User: What surface does this nanobody cover on its target, a DUF4240 domain-containing protein from Bacteroidota?

Target: MKWYAVRRLVRDRFGKRPDLNAILYLIGINELGMIKDSFEKEEKEDLMHIAICRLFSQDGYFEYQGRDDEGWPHYTTIKPFPKSNLKEQEELIKKRVVQYFEDERLIGE

Starting nanobody: QVQLVESGGGLVQAGGSLRLSCAASGSPLSTFYTGWYRQAPGKQRELVAAITSSGRTLYADSVKGRFTLSRDNAKNTVYLQMNSLKPEDTAVYYCNVQDWDQYWGQGTQVTVSS

Co-folded model of the target and the binder:
């Protein structure tokens, strides 16, 4: 189960078992590429959104547009997601998270 | 569910100004990445400007310095102030919320005559 390998890696680095939102937040921080002591609530929402855009840009749902003057990445909407319930959405996101960690060589392929 | 209604479009002479509004219902725009897109006949839809949940903005190079995007959280509305309009700005302008379900308004026509 590659999903549990991702969770184990994050647990081993950060000392507690993460939920999906925590992993999306960490991916967003990785994509942002800057070090801050903390992020405001709205910034955390933006980081999780950046993670979703990054994860689904490979499938053509979003296209990277570059960074704003503060260094934050932006994406444009290309096509809508297929209709899905929350469980289906979560499973799709988990698959892309696994792919992201594999592409970044953080877990085995 | 989010519903988006654009308004403020119209006919204006080159060099003029318009202010577009995108009023939202259902959920606060402050929790979403919100953008203005435009589409001219025969062209692909393109991003014009966007504002993040935290209030950060991005502009297309073609509109930087002429267009300003802002958000009024109390009215749950984003505004696109368009100054120094050019015939090339003629398009249907759409408001979009980037969410899993992707919410779009029906669009508002902007026509800039020379």
């Amino acid at each position: 189960m590659k999903w549990y390998a991702v969770r184990r890696l994050v647990r081993d680095r950060f000392g507690k078992r993460p939920d999906l939102n925590a992993i999306l937040y960490l991916i967003g921080i990785n994509e942002l590429g800057m070090i801050k002591d903390s992020f405001e609530k709205e910034e955390k929402e933006d980081l999780m959104h950046i993670a979703i855009c990054r994860l689904f840009s490979q499938d053509g749902y979003f296209e990277y547009q570059g960074r704003d003057d503060e260094g934050w990445p932006h994406y444009t909407t290309i096509k809508p997601f297929p209709k899905s319930n929350l469980k289906e959405q979560e499973e799709l996101i988990k698959k892309r998270v696994v792919q992201y960690f594999e592409d970044e060589r953080l877990i085995g392929e | 569910q989010v519903q988006l209604v654009e308004s403020g479009g119209g006919l204006v002479q080159a060099g003029g100004s318009l202010r577009l509004s995108c009023a939202a219902s259902g959920s606060p725009l402050s929790t979403f990445y919100t953008g203005w897109y435009r589409q001219a006949p025969g062209k692909q839809r393109e991003l014009v400007a966007a504002i993040t949940s935290s209030g950060r903005t991005l502009y297309a190079d073609s509109v930087k310095g002429r267009f300003t995007l802002s958000r009024d959280n109390a009215k749950n509305t984003v505004y696109l102030q368009m100054n120094s309009l050019k015939p090339e700005d003629t398009a249907v302008y759409y408001c979009n919320v980037q969410d899993w379900d992707q919410y779009w308004g029906q669009g508002t026509q902007v026509t800039v005559s020379s």

Model: Its CDR2 loop meets an acidic patch around the target's Glu43 and Asp46, and CDR1 lies against His49 and His74. CDR3 runs from the strand carrying Thr77 to a hydrophobic patch around Phe81. Numbering is sequential along each chain, not an antibody scheme. All structures and binding outcomes here are computed, and none is measured.

User: How does the first round, R56K+N96K, fare?

Model: The binder's Arg56 forms salt bridges with the target's Glu43 and Glu70 and rests on Trp72, while Asn96 hydrogen-bonds to the target's Thr77. The pair scores far below the start, with no reliable pose. Lysine keeps arginine's charge but lacks its broad, flat tip, though either substitution could be responsible.

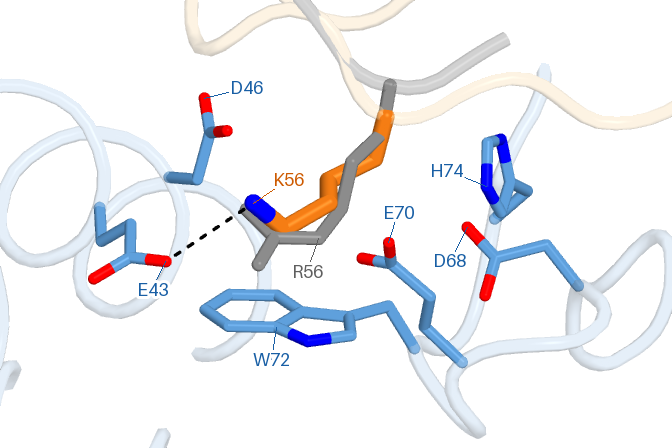
R56K near the target's Glu43, Glu70 and Trp72, with the old side chain gray, the new one orange and target residues blue. These views use one predicted model apiece and draw its polar contacts as dashes; the description keeps to bonds found in a majority of the models.

User: What about S54R?

Model: Ser54 sits against the target's Glu42 and Glu43 and hydrogen-bonds to Asp46 through both backbone and side chain. Arginine is predicted to destabilize the complex severely, and no dependable pose emerges. Despite the complementary charge, it is probably too bulky to replace that close hydroxyl.

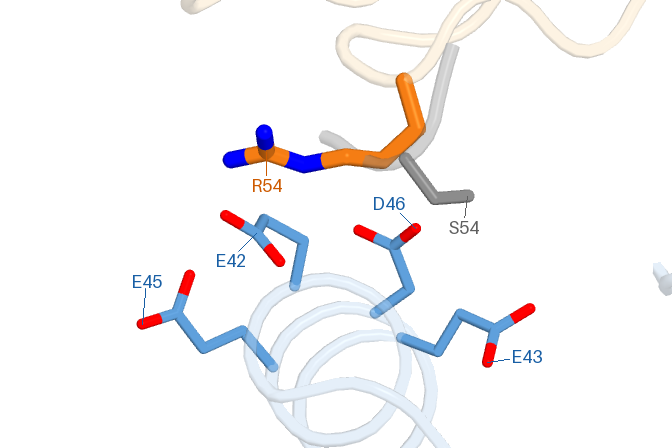
S54R beside the target's Glu42, Glu43 and Asp46.

User: And R56L+Q102F?

Model: Arg56 supplies the two salt bridges, and Gln102 hydrogen-bonds to the target's Thr77 and touches Pro80. This variant falls far below the start and cannot be placed confidently. Both replacements give up polar bonds, which may explain it.

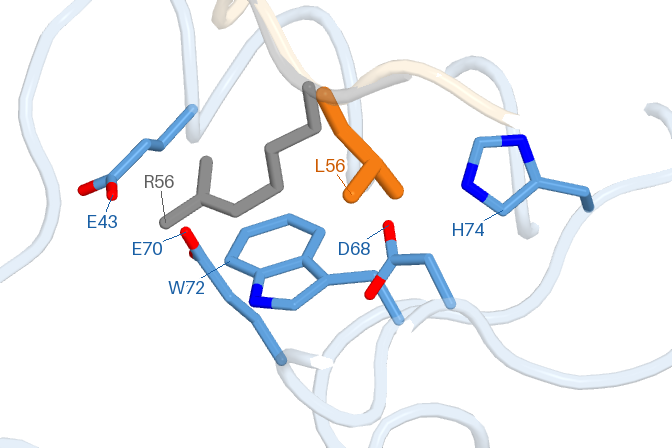
R56L, overlaid on the earlier pose, near the target's Glu43, Glu70 and Trp72.

User: What happens with N96Y+Q98E?

Model: Both original residues hydrogen-bond to the target's Thr77, and Gln98 also bonds to His49 and the Tyr75 backbone and touches Phe62. The pair scores below the start. The Thr77 and His49 bonds survive, but Glu98 loses Tyr75 and Phe62, and contacts shift elsewhere. Glutamate probably loses the backbone bond because it cannot donate a hydrogen, though Tyr96 may share the blame.

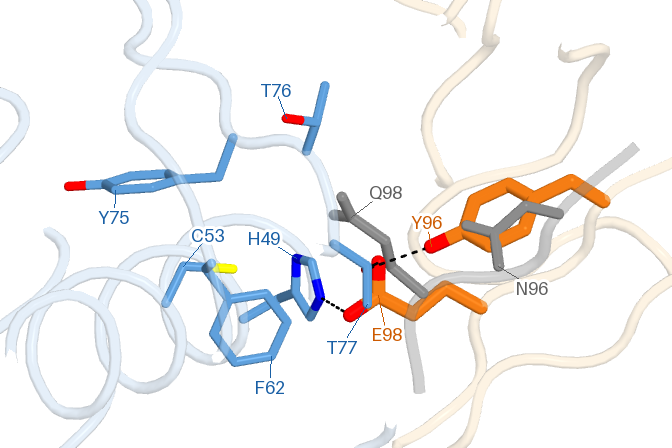
N96Y+Q98E by the target's His49, Phe62, Tyr75 and Thr77.

User: How about Y33I+R56Q?

Model: Tyr33 lies against the target's His49 and His74 and hydrogen-bonds to the latter, while Arg56 pairs with the glutamates. The prediction is strong destabilization, without a credible pose. Losing the ring, its hydroxyl or the positive charge could each contribute.

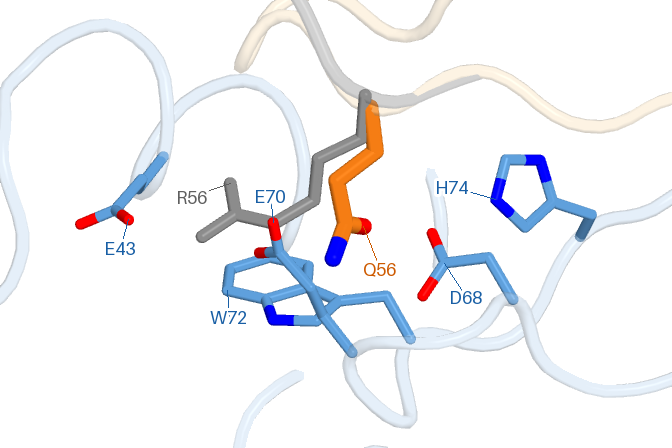
R56Q, overlaid on the earlier pose, near the target's Glu43 and Glu70.

User: And Y33L+L58Q?

Model: Tyr33 and Leu58 both touch the target's His74, and Leu58 also meets Asp68. The result scores far below the start, its placement uncertain. Changing both neighbors of His74 may leave it poorly covered.

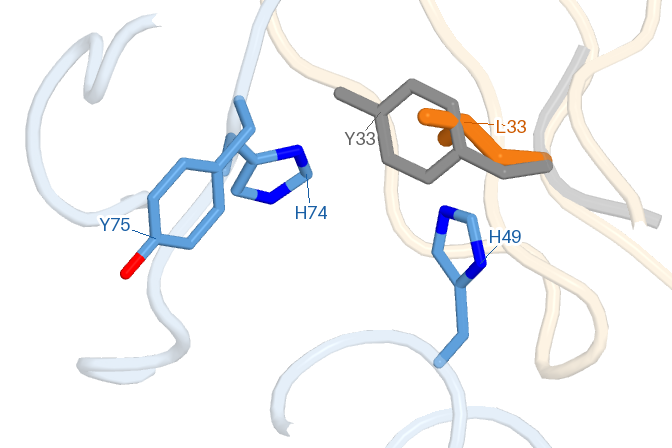
Y33L, overlaid on the earlier pose, beside the target's His49 and His74.

User: What does L58D do alone?

Model: It replaces the leucine resting on the target's Asp68 and His74. Aspartate is predicted to destabilize the complex greatly, leaving no trustworthy pose. It likely sacrifices nonpolar packing and repels Asp68.

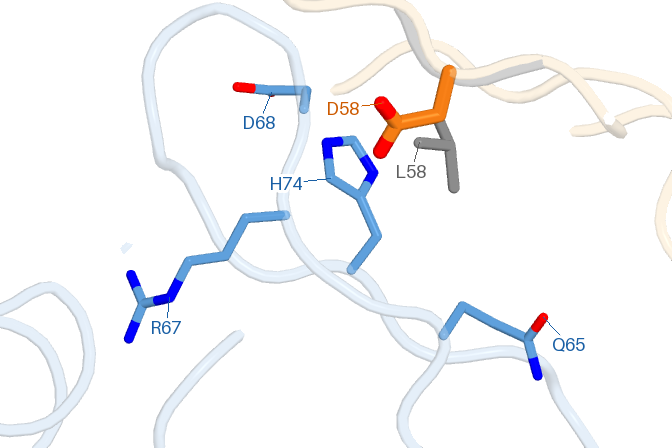
L58D, overlaid on the earlier pose, by the target's Asp68 and His74.

User: And S53D?

Model: The binder's Ser53 hydrogen-bonds to the target's Glu45 and, through its backbone, to Asp46. The variant scores far below the start, with no convincing pose. Another carboxylate among these acids is probably repelled.

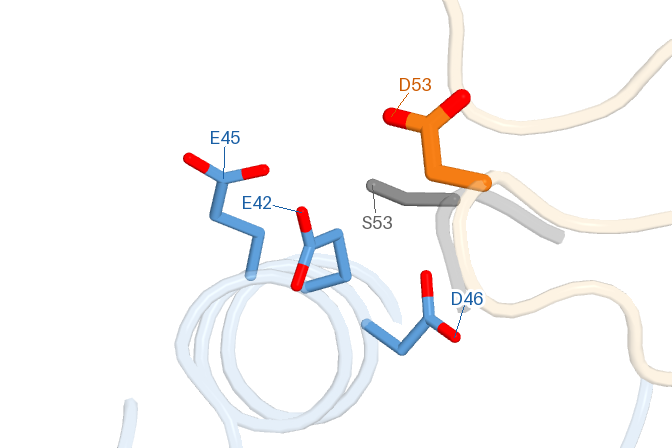
S53D among the target's Glu42, Glu45 and Asp46.

User: What about T52I+S53P?

Model: The binder's Thr52 and the backbone of its Ser53 both hydrogen-bond to the target's Asp46. A large destabilization is predicted, and the pose is unresolved. Isoleucine has no hydroxyl and proline no backbone NH, so Asp46 would presumably lose two partners.

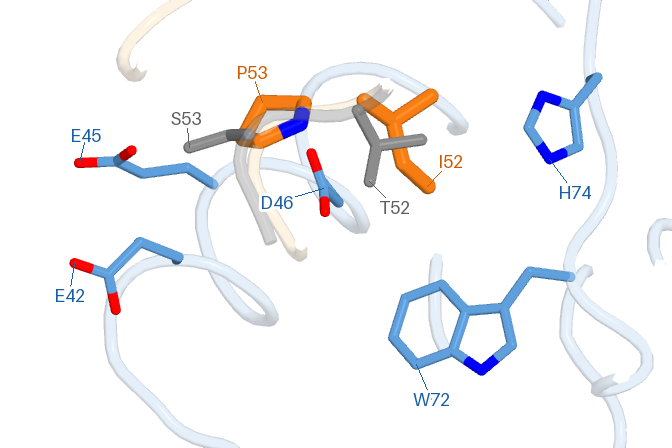
T52I+S53P, overlaid on the earlier pose, near the target's Glu45 and Asp46.

User: How does W100I fare?

Model: Trp100 touches the target's Phe56, Phe81, Gln89, Leu92 and Ile93, and hydrogen-bonds to Ser84. Isoleucine scores above the start, so this becomes the running best. Ile100 keeps Phe81, Gln89 and Ile93 and adds the target's Ile52. The binder also gains hydrogen bonds from Tyr37 to Thr77 and from Asp101 to Gln89, suggesting that the smaller side chain lets its neighbors settle closer.

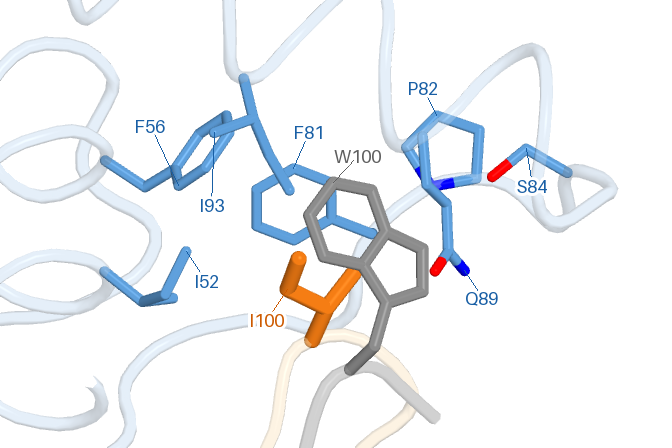
W100I among the target's Ile52, Phe56, Phe81, Gln89 and Ile93.

User: Building on that, what about Y33W+I100V?

Model: Tyr33 contacts the two target histidines, and Ile100 occupies the hydrophobic patch. The pair scores far below the running best. Trp33 reaches the target's Asp46 and Ile50 but drops the His74 hydrogen bond, and Val100 loses the target's Ile52 and Ile93. The binder's Gln98 also loses its His49 bond. Tryptophan may crowd its site, or valine may underfill the patch.

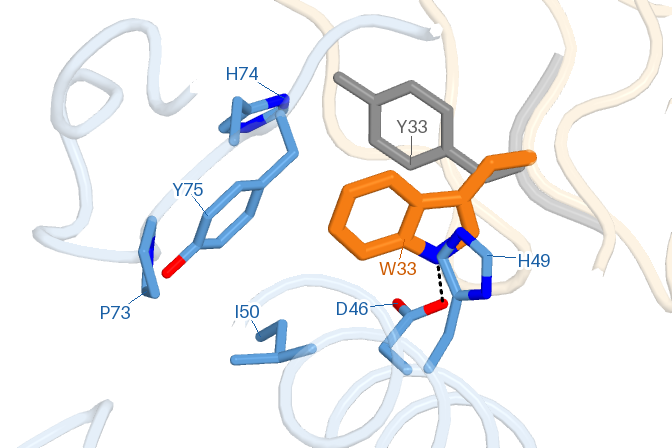
Y33W beside the target's Asp46, His49, Ile50 and His74.

User: And T31S+S53I?

Model: Thr31 only grazes the target's Glu45, to which the binder's Ser53 hydrogen-bonds. Together the substitutions are predicted to stabilize the complex, and both carry forward. Ser31 makes no lasting contact, while Ile53 lies against the target's Glu42, Glu45 and Asp46 and keeps the backbone bond to Asp46. Acidic side chains have carbon stems that isoleucine can cover without repulsion, a plausible benefit, although neither substitution is tested alone.

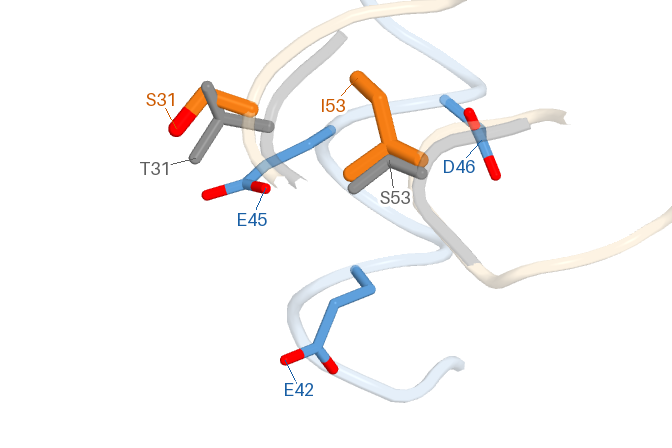
T31S+S53I near the target's Glu42, Glu45 and Asp46.

User: What does Y33F+R56E do?

Model: Tyr33 hydrogen-bonds to the target's His74, and Arg56 bridges Glu43 and Glu70. This scores far below the running best, without a reliable pose. Phenylalanine lacks the hydroxyl and glutamate would face like charges, so either could be costly.

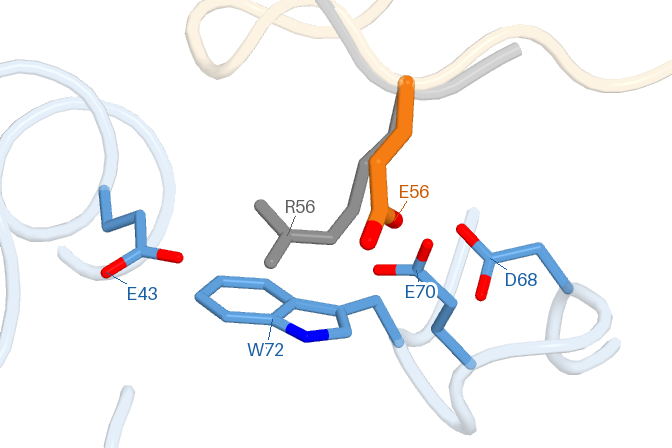
R56E, overlaid on the earlier pose, near the target's Glu43 and Glu70.

User: And D101V+Q102L?

Model: Asp101 hydrogen-bonds to the target's Gln89, while Gln102 now touches Thr77 and bonds to the Lys79 backbone. The complex is predicted to be strongly destabilized. Val101 merely brushes Gln89, Leu102 rests on Thr77 and Pro80, and Ile100 loses a contact with the target's Phe56. Nonpolar packing apparently cannot replace the lost hydrogen bonds.

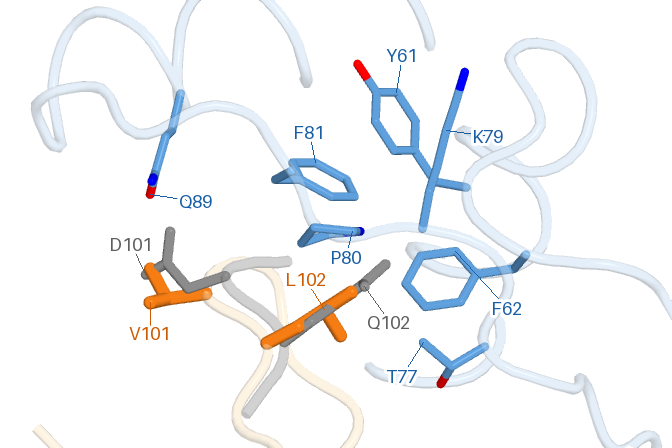
D101V+Q102L by the target's Thr77, Lys79, Pro80 and Gln89.

User: How about Y33L+L58F?

Model: Tyr33 and Leu58 flank the target's His74. The pair scores far below the running best and has no dependable placement. Leu33 also appears in the earlier pairing with Gln58, so it may be the common cause, leaving phenylalanine's own effect unknown.

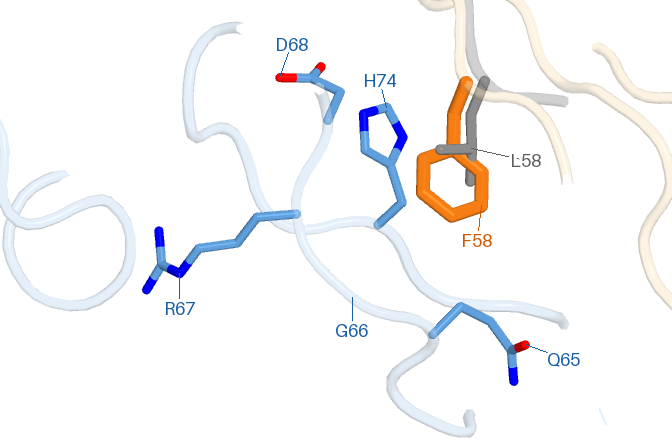
L58F beside the target's Asp68 and His74.

User: What happens with T52S+D99G?

Model: The binder's Thr52 hydrogen-bonds to the target's Asp46, and Asp99 hardly touches Phe62. This variant scores above the running best and replaces it. Ser52 keeps the bond, Gly99 only skims the target's His49, Phe62 and Phe81, and Asn96 loses some packing on Thr77. The contacts don't explain the gain, which cannot be assigned to either substitution.

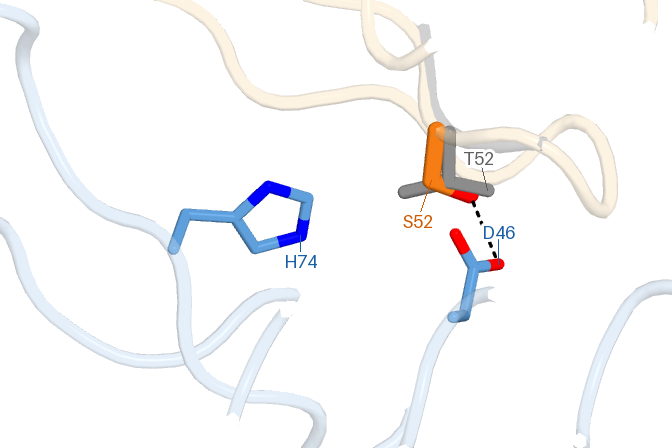
T52S near the target's Asp46 and His74.

User: And T57I+L58T?

Model: Thr57 grazes the target's Asp68 and His74, while Leu58 rests on both. The pair is predicted to destabilize the complex sharply. Ile57 has no steady contact, and Thr58 keeps only His74. The binder's Tyr37 loosens from Thr77, and its Arg56 loses packing on Glu43. Threonine may be too short here, though Ile57 could contribute.

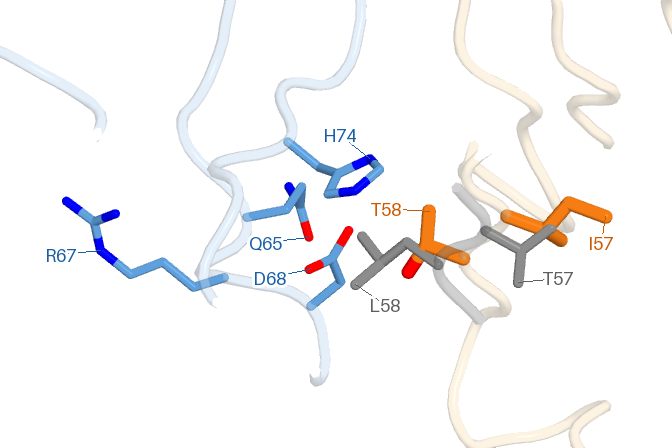
T57I+L58T by the target's Asp68 and His74.

User: What about N96D?

Model: Asn96 hydrogen-bonds to the target's Thr77. Aspartate scores below the running best. It makes no lasting target contact, while the binder's Tyr33 loses His74 and its Tyr37 loses the Thr77 backbone bond. Swapping an amide for a charge seems to disturb the surrounding network.

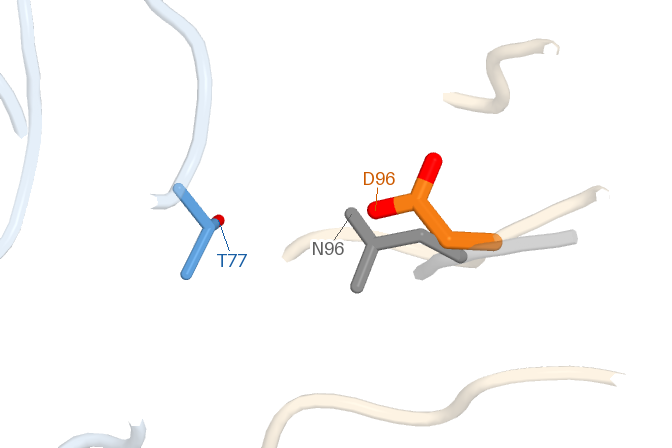
N96D beside the target's Thr77.

User: Which design comes out best, and what does this target want?

Model: The best carries T31S+T52S+S53I+D99G+W100I and scores far above the start, with a confidently predicted interface.

Final nanobody: QVQLVESGGGLVQAGGSLRLSCAASGSPLSSFYTGWYRQAPGKQRELVAAISISGRTLYADSVKGRFTLSRDNAKNTVYLQMNSLKPEDTAVYYCNVQGIDQYWGQGTQVTVSS

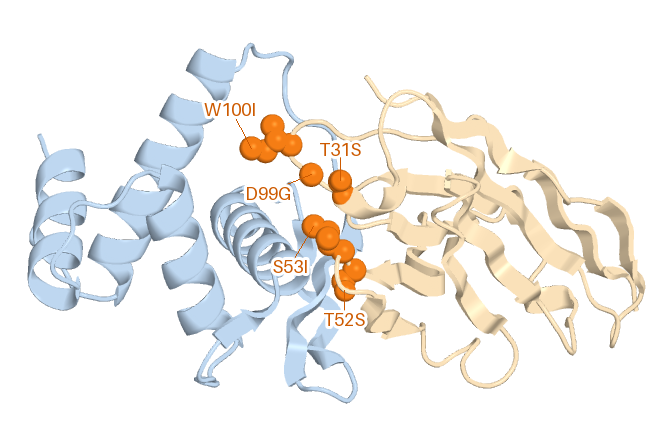
The final complex, with the target pale blue, the binder pale orange and side chains that differ from the start as orange spheres.

At the target's acidic patch, the predictions favor small hydroxyl residues at binder positions 52 and 54 to bond with Asp46. Between them they favor isoleucine, which adds packing and keeps its backbone NH. Arg56 bridges the target's Glu43 and Glu70, while Tyr33 and Leu58 cover His74. Every variant altering Tyr33 or Arg56 scores far lower, though each carries a second substitution.

Around the target's Thr77, the predictions favor keeping the binder's Tyr37 and the neutral amides Asn96, Gln98 and Gln102, with Asp101 bonding to Gln89 nearby. The hydrophobic patch prefers isoleucine to tryptophan at binder position 100.

They argue against aspartate at binder positions 53, 58 and 96, against bulky arginine at 54, and against trading hydrogen-bonding side chains for nonpolar ones at 101 and 102 together.